Our target is a Hedgehog/Intein (Hint) domain-containing protein from Defluviimonas: MNDEHILSAVVEALSKSEAKAPPAPSKPERPRRSVEWTIGGFCDDARVTTSFGELPIQALRRRDPLRTVEGPLARVERVDRIQLDEAFLEQNPDAQPVRIQAGALGPNRPKTDVLVSPHQAVGVGQYGNDFRRARDLLDRPGVVRQPALGLSYYVFQCEAPATVEVEGLSIHVSP

We start from this 73-residue minibinder: SVEELIEFAERNEDRGLKILERNPNAIQMTVTIERYSGDDDDDVDRYELIFVIDDDGDDDDGLVAYLEVRRSR

Computed backbone of the complex, before any changes:
Amino acid sequence: MNDEHILSAVVEALSKSEAKAPPAPSKPERPRRSVEWTIGGFCDDARVTTSFGELPIQALRRRDPLRTVEGPLARVERVDRIQLDEAFLEQNPDAQPVRIQAGALGPNRPKTDVLVSPHQAVGVGQYGNDFRRARDLLDRPGVVRQPALGLSYYVFQCEAPATVEVEGLSIHVSP
Amino acid sequence: SVEELIEFAERNEDRGLKILERNPNAIQMTVTIERYSGDDDDDVDRYELIFVIDDDGDDDDGLVAYLEVRRSR
């Protein structure tokens, strides 16, 4: 058995999420339903708050110094761009982005509309420190699923755990 | 995580190729990962993960991927 360990975030979600969904009667359009997308991120043009101003997330690079809620600057260690094609999004609708309208989560939260992974946790509540995944905010005005024909999610890591801001939304980042 | 996705694709490359040989009509999906983690902003690792669904068998449990790594430039 060469493949006794099939544990990637995406493939695990695609291949194992519903233990016993009713077997489709060989209908080829029946992928595993209710598979949960488990990678966060923001789409292009969302701006990250750095020590030198607001930087579009697609321009974020290693060593960029980010402002943090904790006070000390956090330097970016790695940025990943995950690009999903149309076929992937058709077969895995849970990966489709959520649009959060400017101000939907409080004043300047976000400062402008953002497209965000449904898995991405963002700060809500009175102080912006109650973290909820974007998919769990869909019951709010201004928060909707916005299907795309293709997209990129940008995720980044810092050299130590920190709380940073993307378009005024607080997010946790870790090494 | 992204690391887990890449590792899964690397482990399953041979399986995906066998599915494509057996079923050339298999549904193919592409996830591309660009990783910026080097000291030079122009150094980017690219991973192209192609997932195939083997749907000519018993349910869709034949999801596999293969990996291609390319440097920018």
């Amino acid at each position: 058995m060469n493949d006794e360990h099939i544990l990637s975030a995406v493939v695990e979600a695609l291949s194992k999420s519903e233990a016993k969904a009713p077997p489709a009667p060989s209908k080829p359009e029946r992928p595993r339903r209710s598979v949960e997308w488990t990678i966060g991120g923001f789409c292009d043009d969302a701006r990250v708050t750095t020590s030198f101003g607001e930087l579009p997330i697609q321009a974020l690079r290693r060593r960029d110094p980010l402002r943090t809620v904790e006070g000390p600057l956090a330097r970016v260690e790695r940025v990943d761009r995950i690009q999903l094609d149309e076929a992937f999004l058709e077969q895995n609708p849970d990966a489709q982005p959520v649009r959060i309208q400017a101000g939907a989560l409080g004043p300047n939260r976000p400062k402008t509309d953002v497209l965000v992974s449904p898995h991405q946790a963002v700060g809500v509540g009175q102080y912006g420190n109650d973290f909820r995944r974007a998919r769990d905010l869909l019951d709010r005005p201004g928060v909707v699923r916005q299907p795309a024909l293709g997209l990129s999610y940008y995720v980044f890591q810092c050299e130590a755990p920190a709380t940073v801001e993307v378009e005024g939304l607080s997010i946790h980042v870790s090494p | 995580s992204v690391e887990e996705l890449i590792e899964f694709a690397e482990r399953n490359e041979d399986r995906g190729l066998k599915i494509l040989e057996r079923n050339p009509n298999a549904i193919q999906m592409t996830v591309t990962i660009e990783r910026y983690s080097g000291d030079d902003d122009d150094d980017v690792d690219r991973y192209e993960l192609i997932f195939v669904i083997d749907d000519d068998g018993d349910d869709d449990d034949g999801l596999v991927a293969y990996l291609e790594v390319r440097r920018s430039r």

The site centres on a target strand running from Glu77 to Leu84. The binder's first strand lies alongside it, making backbone hydrogen bonds from target Val79 through to Asp85. One end of the site is rich in arginine, while the other offers a hydrophobic patch around target Leu84 and Phe88. All structures and binding effects here come from computation, and none is an experimental finding.

With the starting design as our reference, we try glutamate in place of Phe8, asparagine in place of Thr30 and isoleucine in place of Glu68. Phe8 touches target Val11, Thr30 hydrogen-bonds to target Asp85, and Glu68 has no steady partner. This candidate is predicted to perform like the reference, which stays. Asn30 preserves the bonds to Asp85, while Glu8 and Ile68 make no lasting contact.

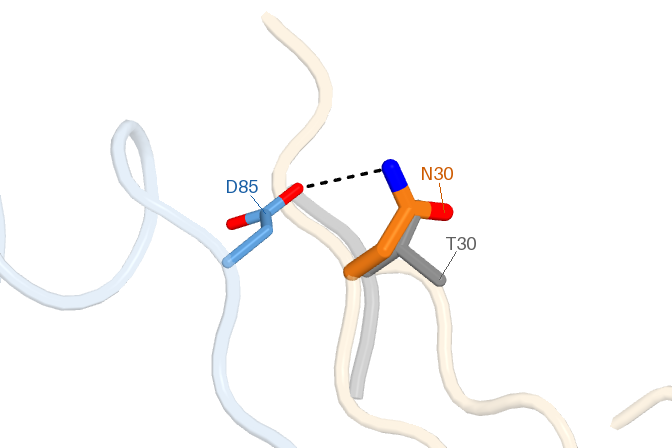
Asparagine in place of Thr30 beside target Asp85, with the old side chain gray, the new one orange and target residues blue. The close-ups each come from a single predicted structure, whose polar contacts are dashed; the text counts only contacts that most of the models share.

Next comes serine in place of Asp60, a loop residue with no steady target contact. Predicted binding is essentially unaffected. Serine finds no partner either, so this charge seems dispensable here.

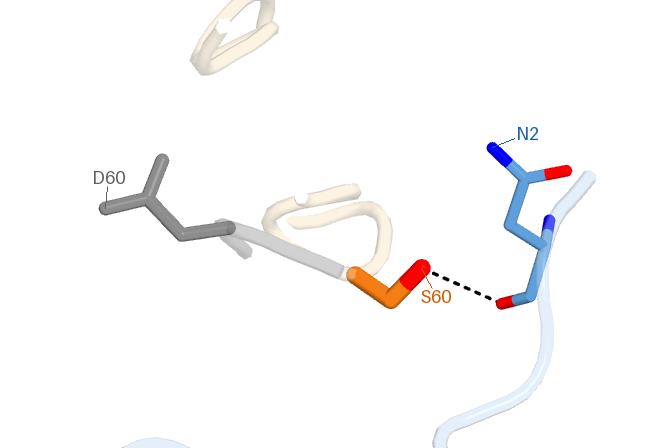
Serine in place of Asp60, with target Asn2.

Now take leucine in place of Thr30, the strand residue bonded to target Asp85. It makes modelled binding about the same. Leucine gives up the side-chain hydrogen bond but retains those from the backbone, which probably matter more.

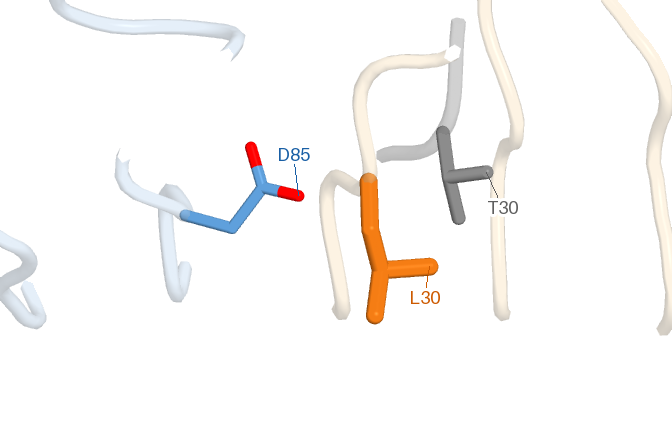
Leucine in place of Thr30, beside target Asp85.

We then combine aspartate in place of Glu3, histidine in place of Thr30 and aspartate in place of Glu34. The glutamates form salt bridges with target Arg78 and Arg81 respectively, and Thr30 meets Asp85. The candidate is predicted to outperform the reference and replaces it. Both shorter acids keep their salt bridges, and His30 keeps the backbone bonds. The pose shifts, but the contacts neither explain the gain nor single out a substitution.

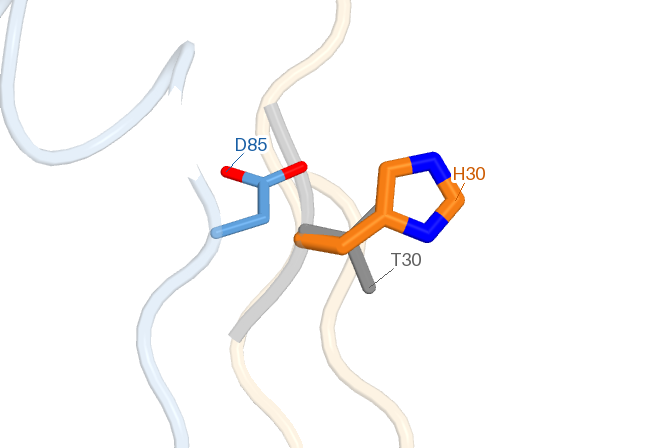
Histidine in place of Thr30, beside target Asp85.

Consider asparagine in place of Asp60, which now grazes target Arg30. Computed binding is about unchanged, so we keep the aspartate. The amide finds no stable partner, and losing so faint a contact apparently costs little.

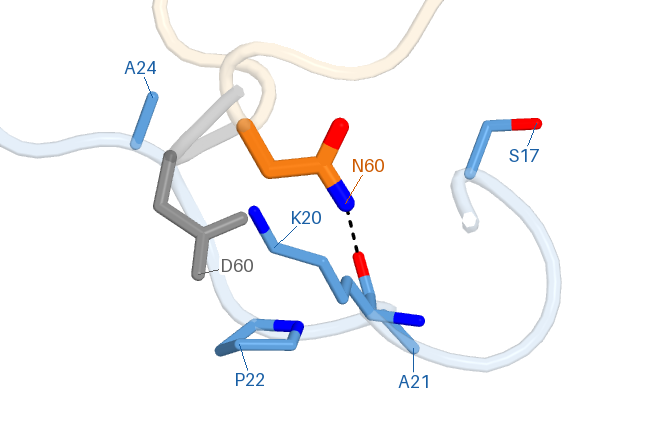
Asparagine in place of Asp60, with target Ser17, Lys20, Ala21, Pro22 and Ala24.

Here we put glutamate in place of Asp3, glutamate in place of Leu17, alanine in place of Gln28 and glutamate in place of Asp60. Asp3 pairs with target Arg78, Leu17 has no steady target contact, and Gln28 and Asp60 brush target Ala87 and Arg30 respectively. Together they make predicted binding weaker, and we drop them. The salt bridge survives, Ala28 still skims Ala87, and Glu17 and Glu60 engage nothing. A charge at position 17 might unsettle the binder's helix, but the cause is unresolved.

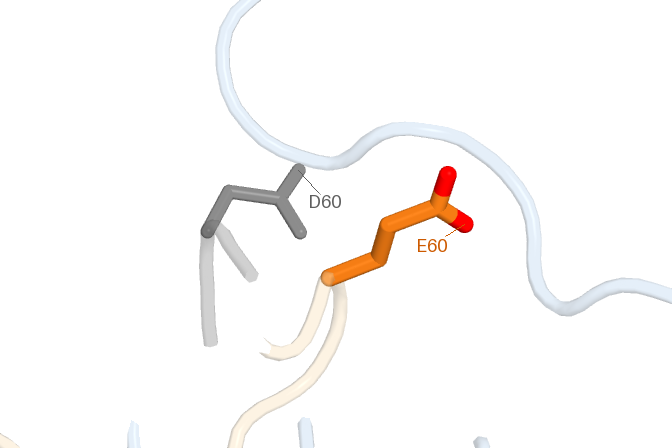
Glutamate in place of Asp60, with no target residue near enough to show.

We turn to valine in place of Ala65, on the third strand and without a target partner. The model has it performing like the reference, which stands. Valine stays out of the interface too, and although binder Phe51 now reaches target Phe88, no clear benefit follows.

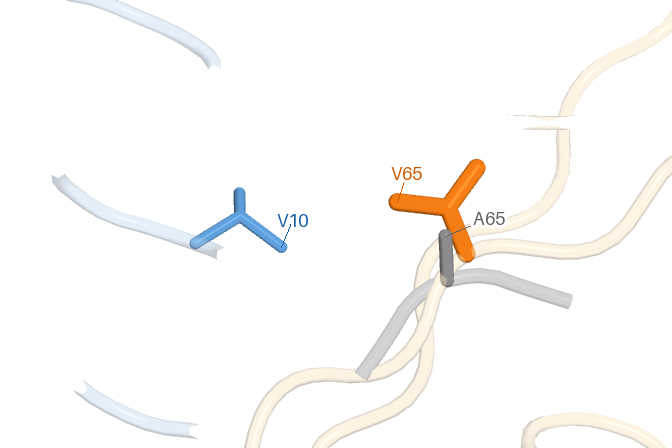
Valine in place of Ala65, with target Val10.

The next candidate has phenylalanine in place of Leu5, aspartate in place of Gly38, tryptophan in place of Asp61 and proline in place of Val64. Leu5 rests against target Ile39, Gly38 grazes target Arg62, and the others have no steady partner. Predicted binding improves, giving us a new reference. Phe5 keeps Ile39 and adds target Phe88, while Trp61 settles against target Val35, Trp37 and Phe88. Asp38 only brushes Arg62, and Pro64 makes no lasting contact. Burying hydrophobic surface under the new rings is the likely reason, though no substitution is tested alone.

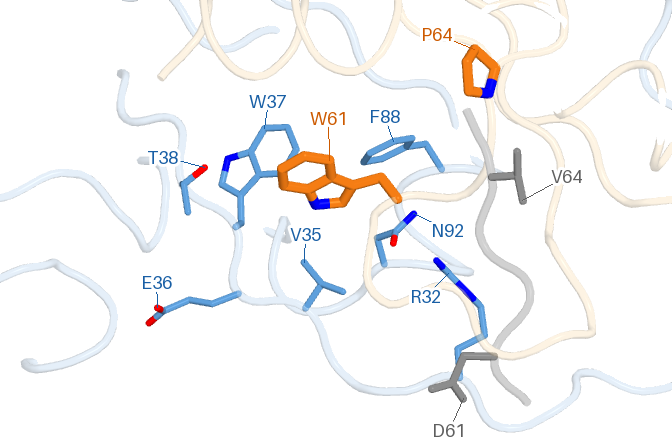
Tryptophan in place of Asp61 and proline in place of Val64, with target Arg32, Val35, Glu36, Trp37, Thr38, Phe88 and Asn92.

What about phenylalanine in place of Tyr36, which lies against target Arg61 and Val79 and shares a backbone bond with the latter? It makes little difference to computed binding, so tyrosine stays. Phenylalanine retains all these contacts, suggesting that the hydroxyl contributes little.

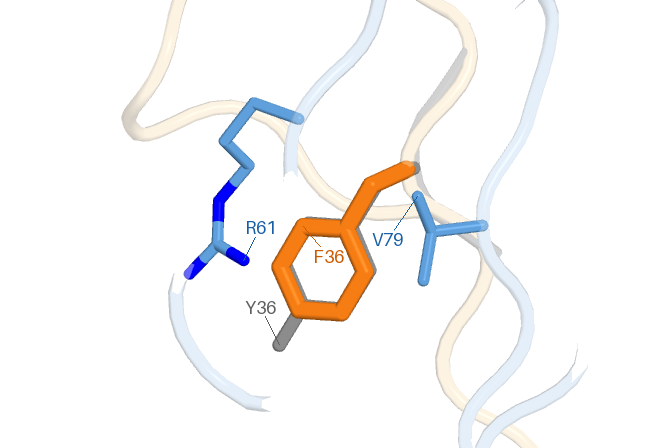
Phenylalanine in place of Tyr36, with target Arg61 and Val79.

We try tyrosine in place of Ile50, a second-strand residue with no steady target contact. The candidate is expected to match the reference, which we retain. The ring finds no partner, and binder Ile53 slips off target Gln91 without evident cost.

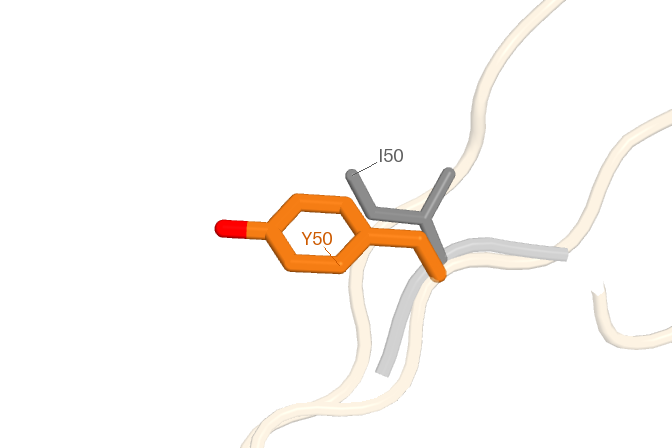
Tyrosine in place of Ile50, with no target residue near enough to show.

Now we put tyrosine in place of Arg35, which forms a salt bridge with target Asp80 and lies against target Arg78 despite their like charges. Predicted binding suffers badly, and arginine stays. The model cannot place this binder with confidence, so we have no new contacts to read. Tyrosine cannot replace the charge pairing with Asp80, which may help hold the strands in register.

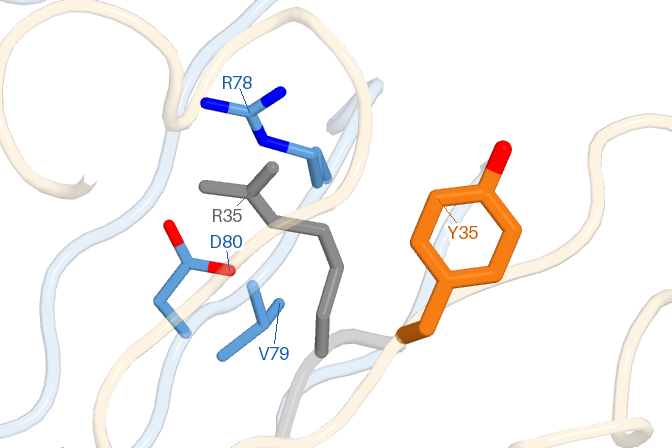
Tyrosine in place of Arg35, overlaid on the reference pose, with target Arg78, Val79 and Asp80.

Then come alanine in place of Arg11, glutamate in place of Asp34 and phenylalanine in place of Tyr36. Arg11 has no steady partner, Asp34 pairs with target Arg81, and Tyr36 meets target Arg61 and Val79. These leave modelled binding much the same, and the reference holds. Ala11 makes no contact, Phe36 behaves as before, and Glu34 keeps its bonds while packing against Arg81. Either acid seems to serve.

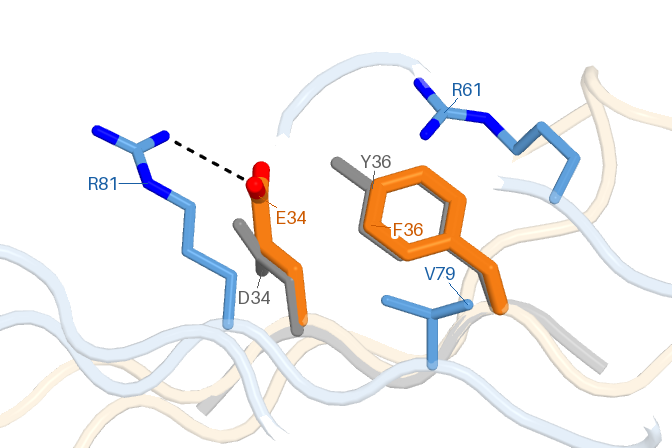
Phenylalanine in place of Tyr36 and glutamate in place of Asp34, with target Arg61, Val79 and Arg81.

Take threonine in place of Arg11, leucine in place of Asn23 and phenylalanine in place of Ile53. Of the old residues, only Ile53 steadily touches the target, at Gln91. The candidate is predicted to underperform the reference by a wide margin and is set aside. Thr11 and Leu23 find no partners, and in the shifted pose Phe53 meets target Leu14 instead. The ring may fit poorly, or Leu23 may disturb its loop. Losing Gln91 is probably not enough, since that happened harmlessly with Tyr50.

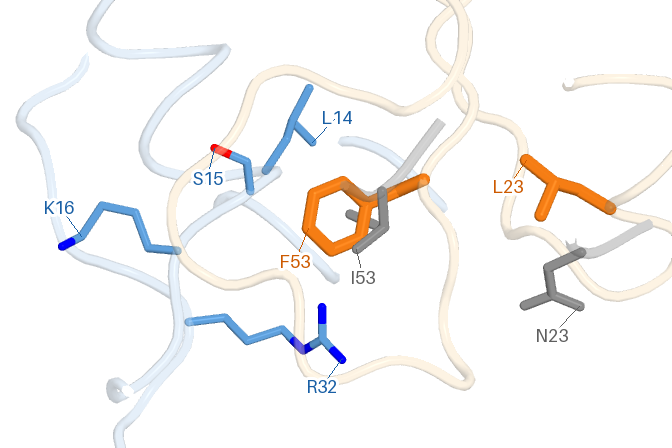
Phenylalanine in place of Ile53 and leucine in place of Asn23, with target Leu14, Ser15, Lys16 and Arg32.

We return to asparagine in place of Asp60, which in this reference brushes target Val35. Predicted binding improves, and the candidate becomes the reference. Asn60 makes a hydrogen bond involving backbone with target Arg32, and binder Trp61 gains one with target Asn92. The same substitution was neutral earlier, so it plausibly pays only once Trp61 holds this loop against the target.

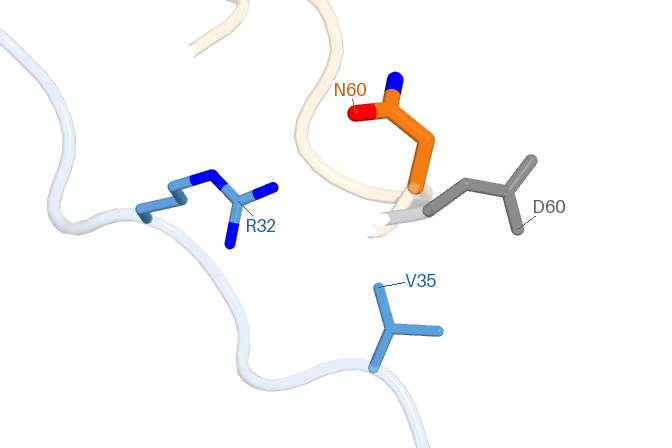
Asparagine in place of Asp60, with target Arg32 and Val35.

Now consider proline in place of Asp41, lysine in place of Leu63 and valine in place of Ala65. Asp41 forms a salt bridge with target Arg61, while the others have no steady target contact. The set makes computed binding weaker and is not kept. Pro41 only grazes Arg61, and Lys63 and Val65 find no partners. Binder Asp39 gains a salt bridge to target Arg62, but binder Ser1 and Phe5 lose target Thr38 and Phe88 respectively. Removing the acid is a plausible cause, though the other substitutions may contribute.

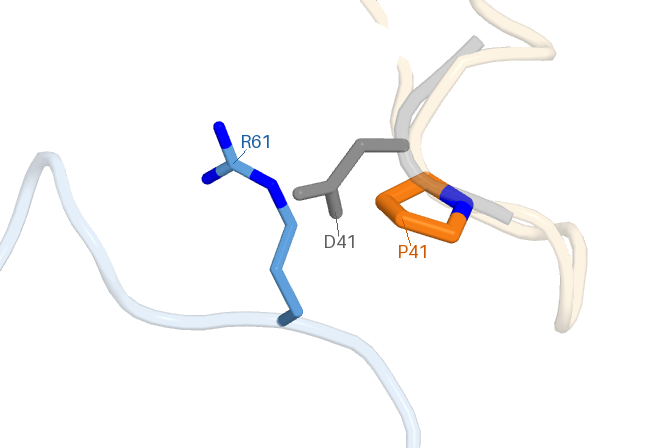
Proline in place of Asp41, beside target Arg61.

The best design overall is therefore the reference with Asn60: SVDEFIEFAERNEDRGLKILERNPNAIQMHVTIDRYSDDDDDDVDRYELIFVIDDDGDDNWGLPAYLEVRRSR

It carries Asp3, Phe5, His30, Asp34, Asp38, Asn60, Trp61 and Pro64. Its interface is modelled confidently, and it is predicted to bind far better than the starting design.

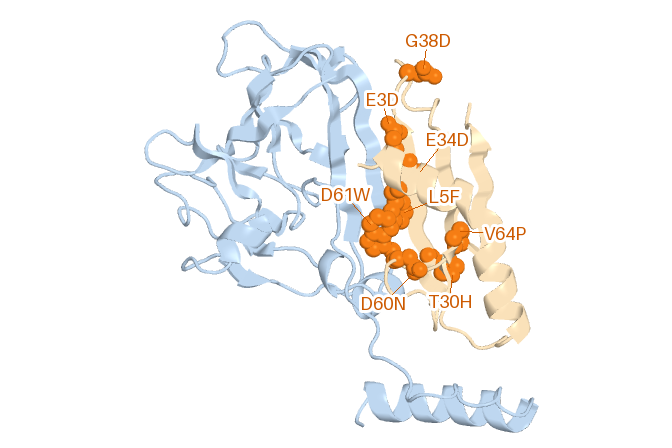
The whole final complex, with the target pale blue, the binder pale orange and side chains that differ from the start as orange spheres.

So what does this target want? The predictions favor a binder strand, positions 30 to 36, paired through its backbone with the target from Val79 to Asp85. Position 30 tolerates varied side chains, 34 takes either acid opposite target Arg81, and 36 takes tyrosine or phenylalanine. They favor arginine at 35, facing target Asp80, and acids at 3, 39 and 41, facing target Arg78, Arg63 and Arg61.

Around target Trp37 and Phe88, they favor hydrophobic cover from binder Phe5, Met29, Val31 and Trp61, with asparagine at 60 once the tryptophan is present. They argue against tyrosine at 35 and, less firmly because these came with other substitutions, against phenylalanine at 53, leucine at 23, proline at 41 and new charges at 17 or 63. Enlarging side chains that do not reach the target, as at 50 and 65, brings no predicted gain.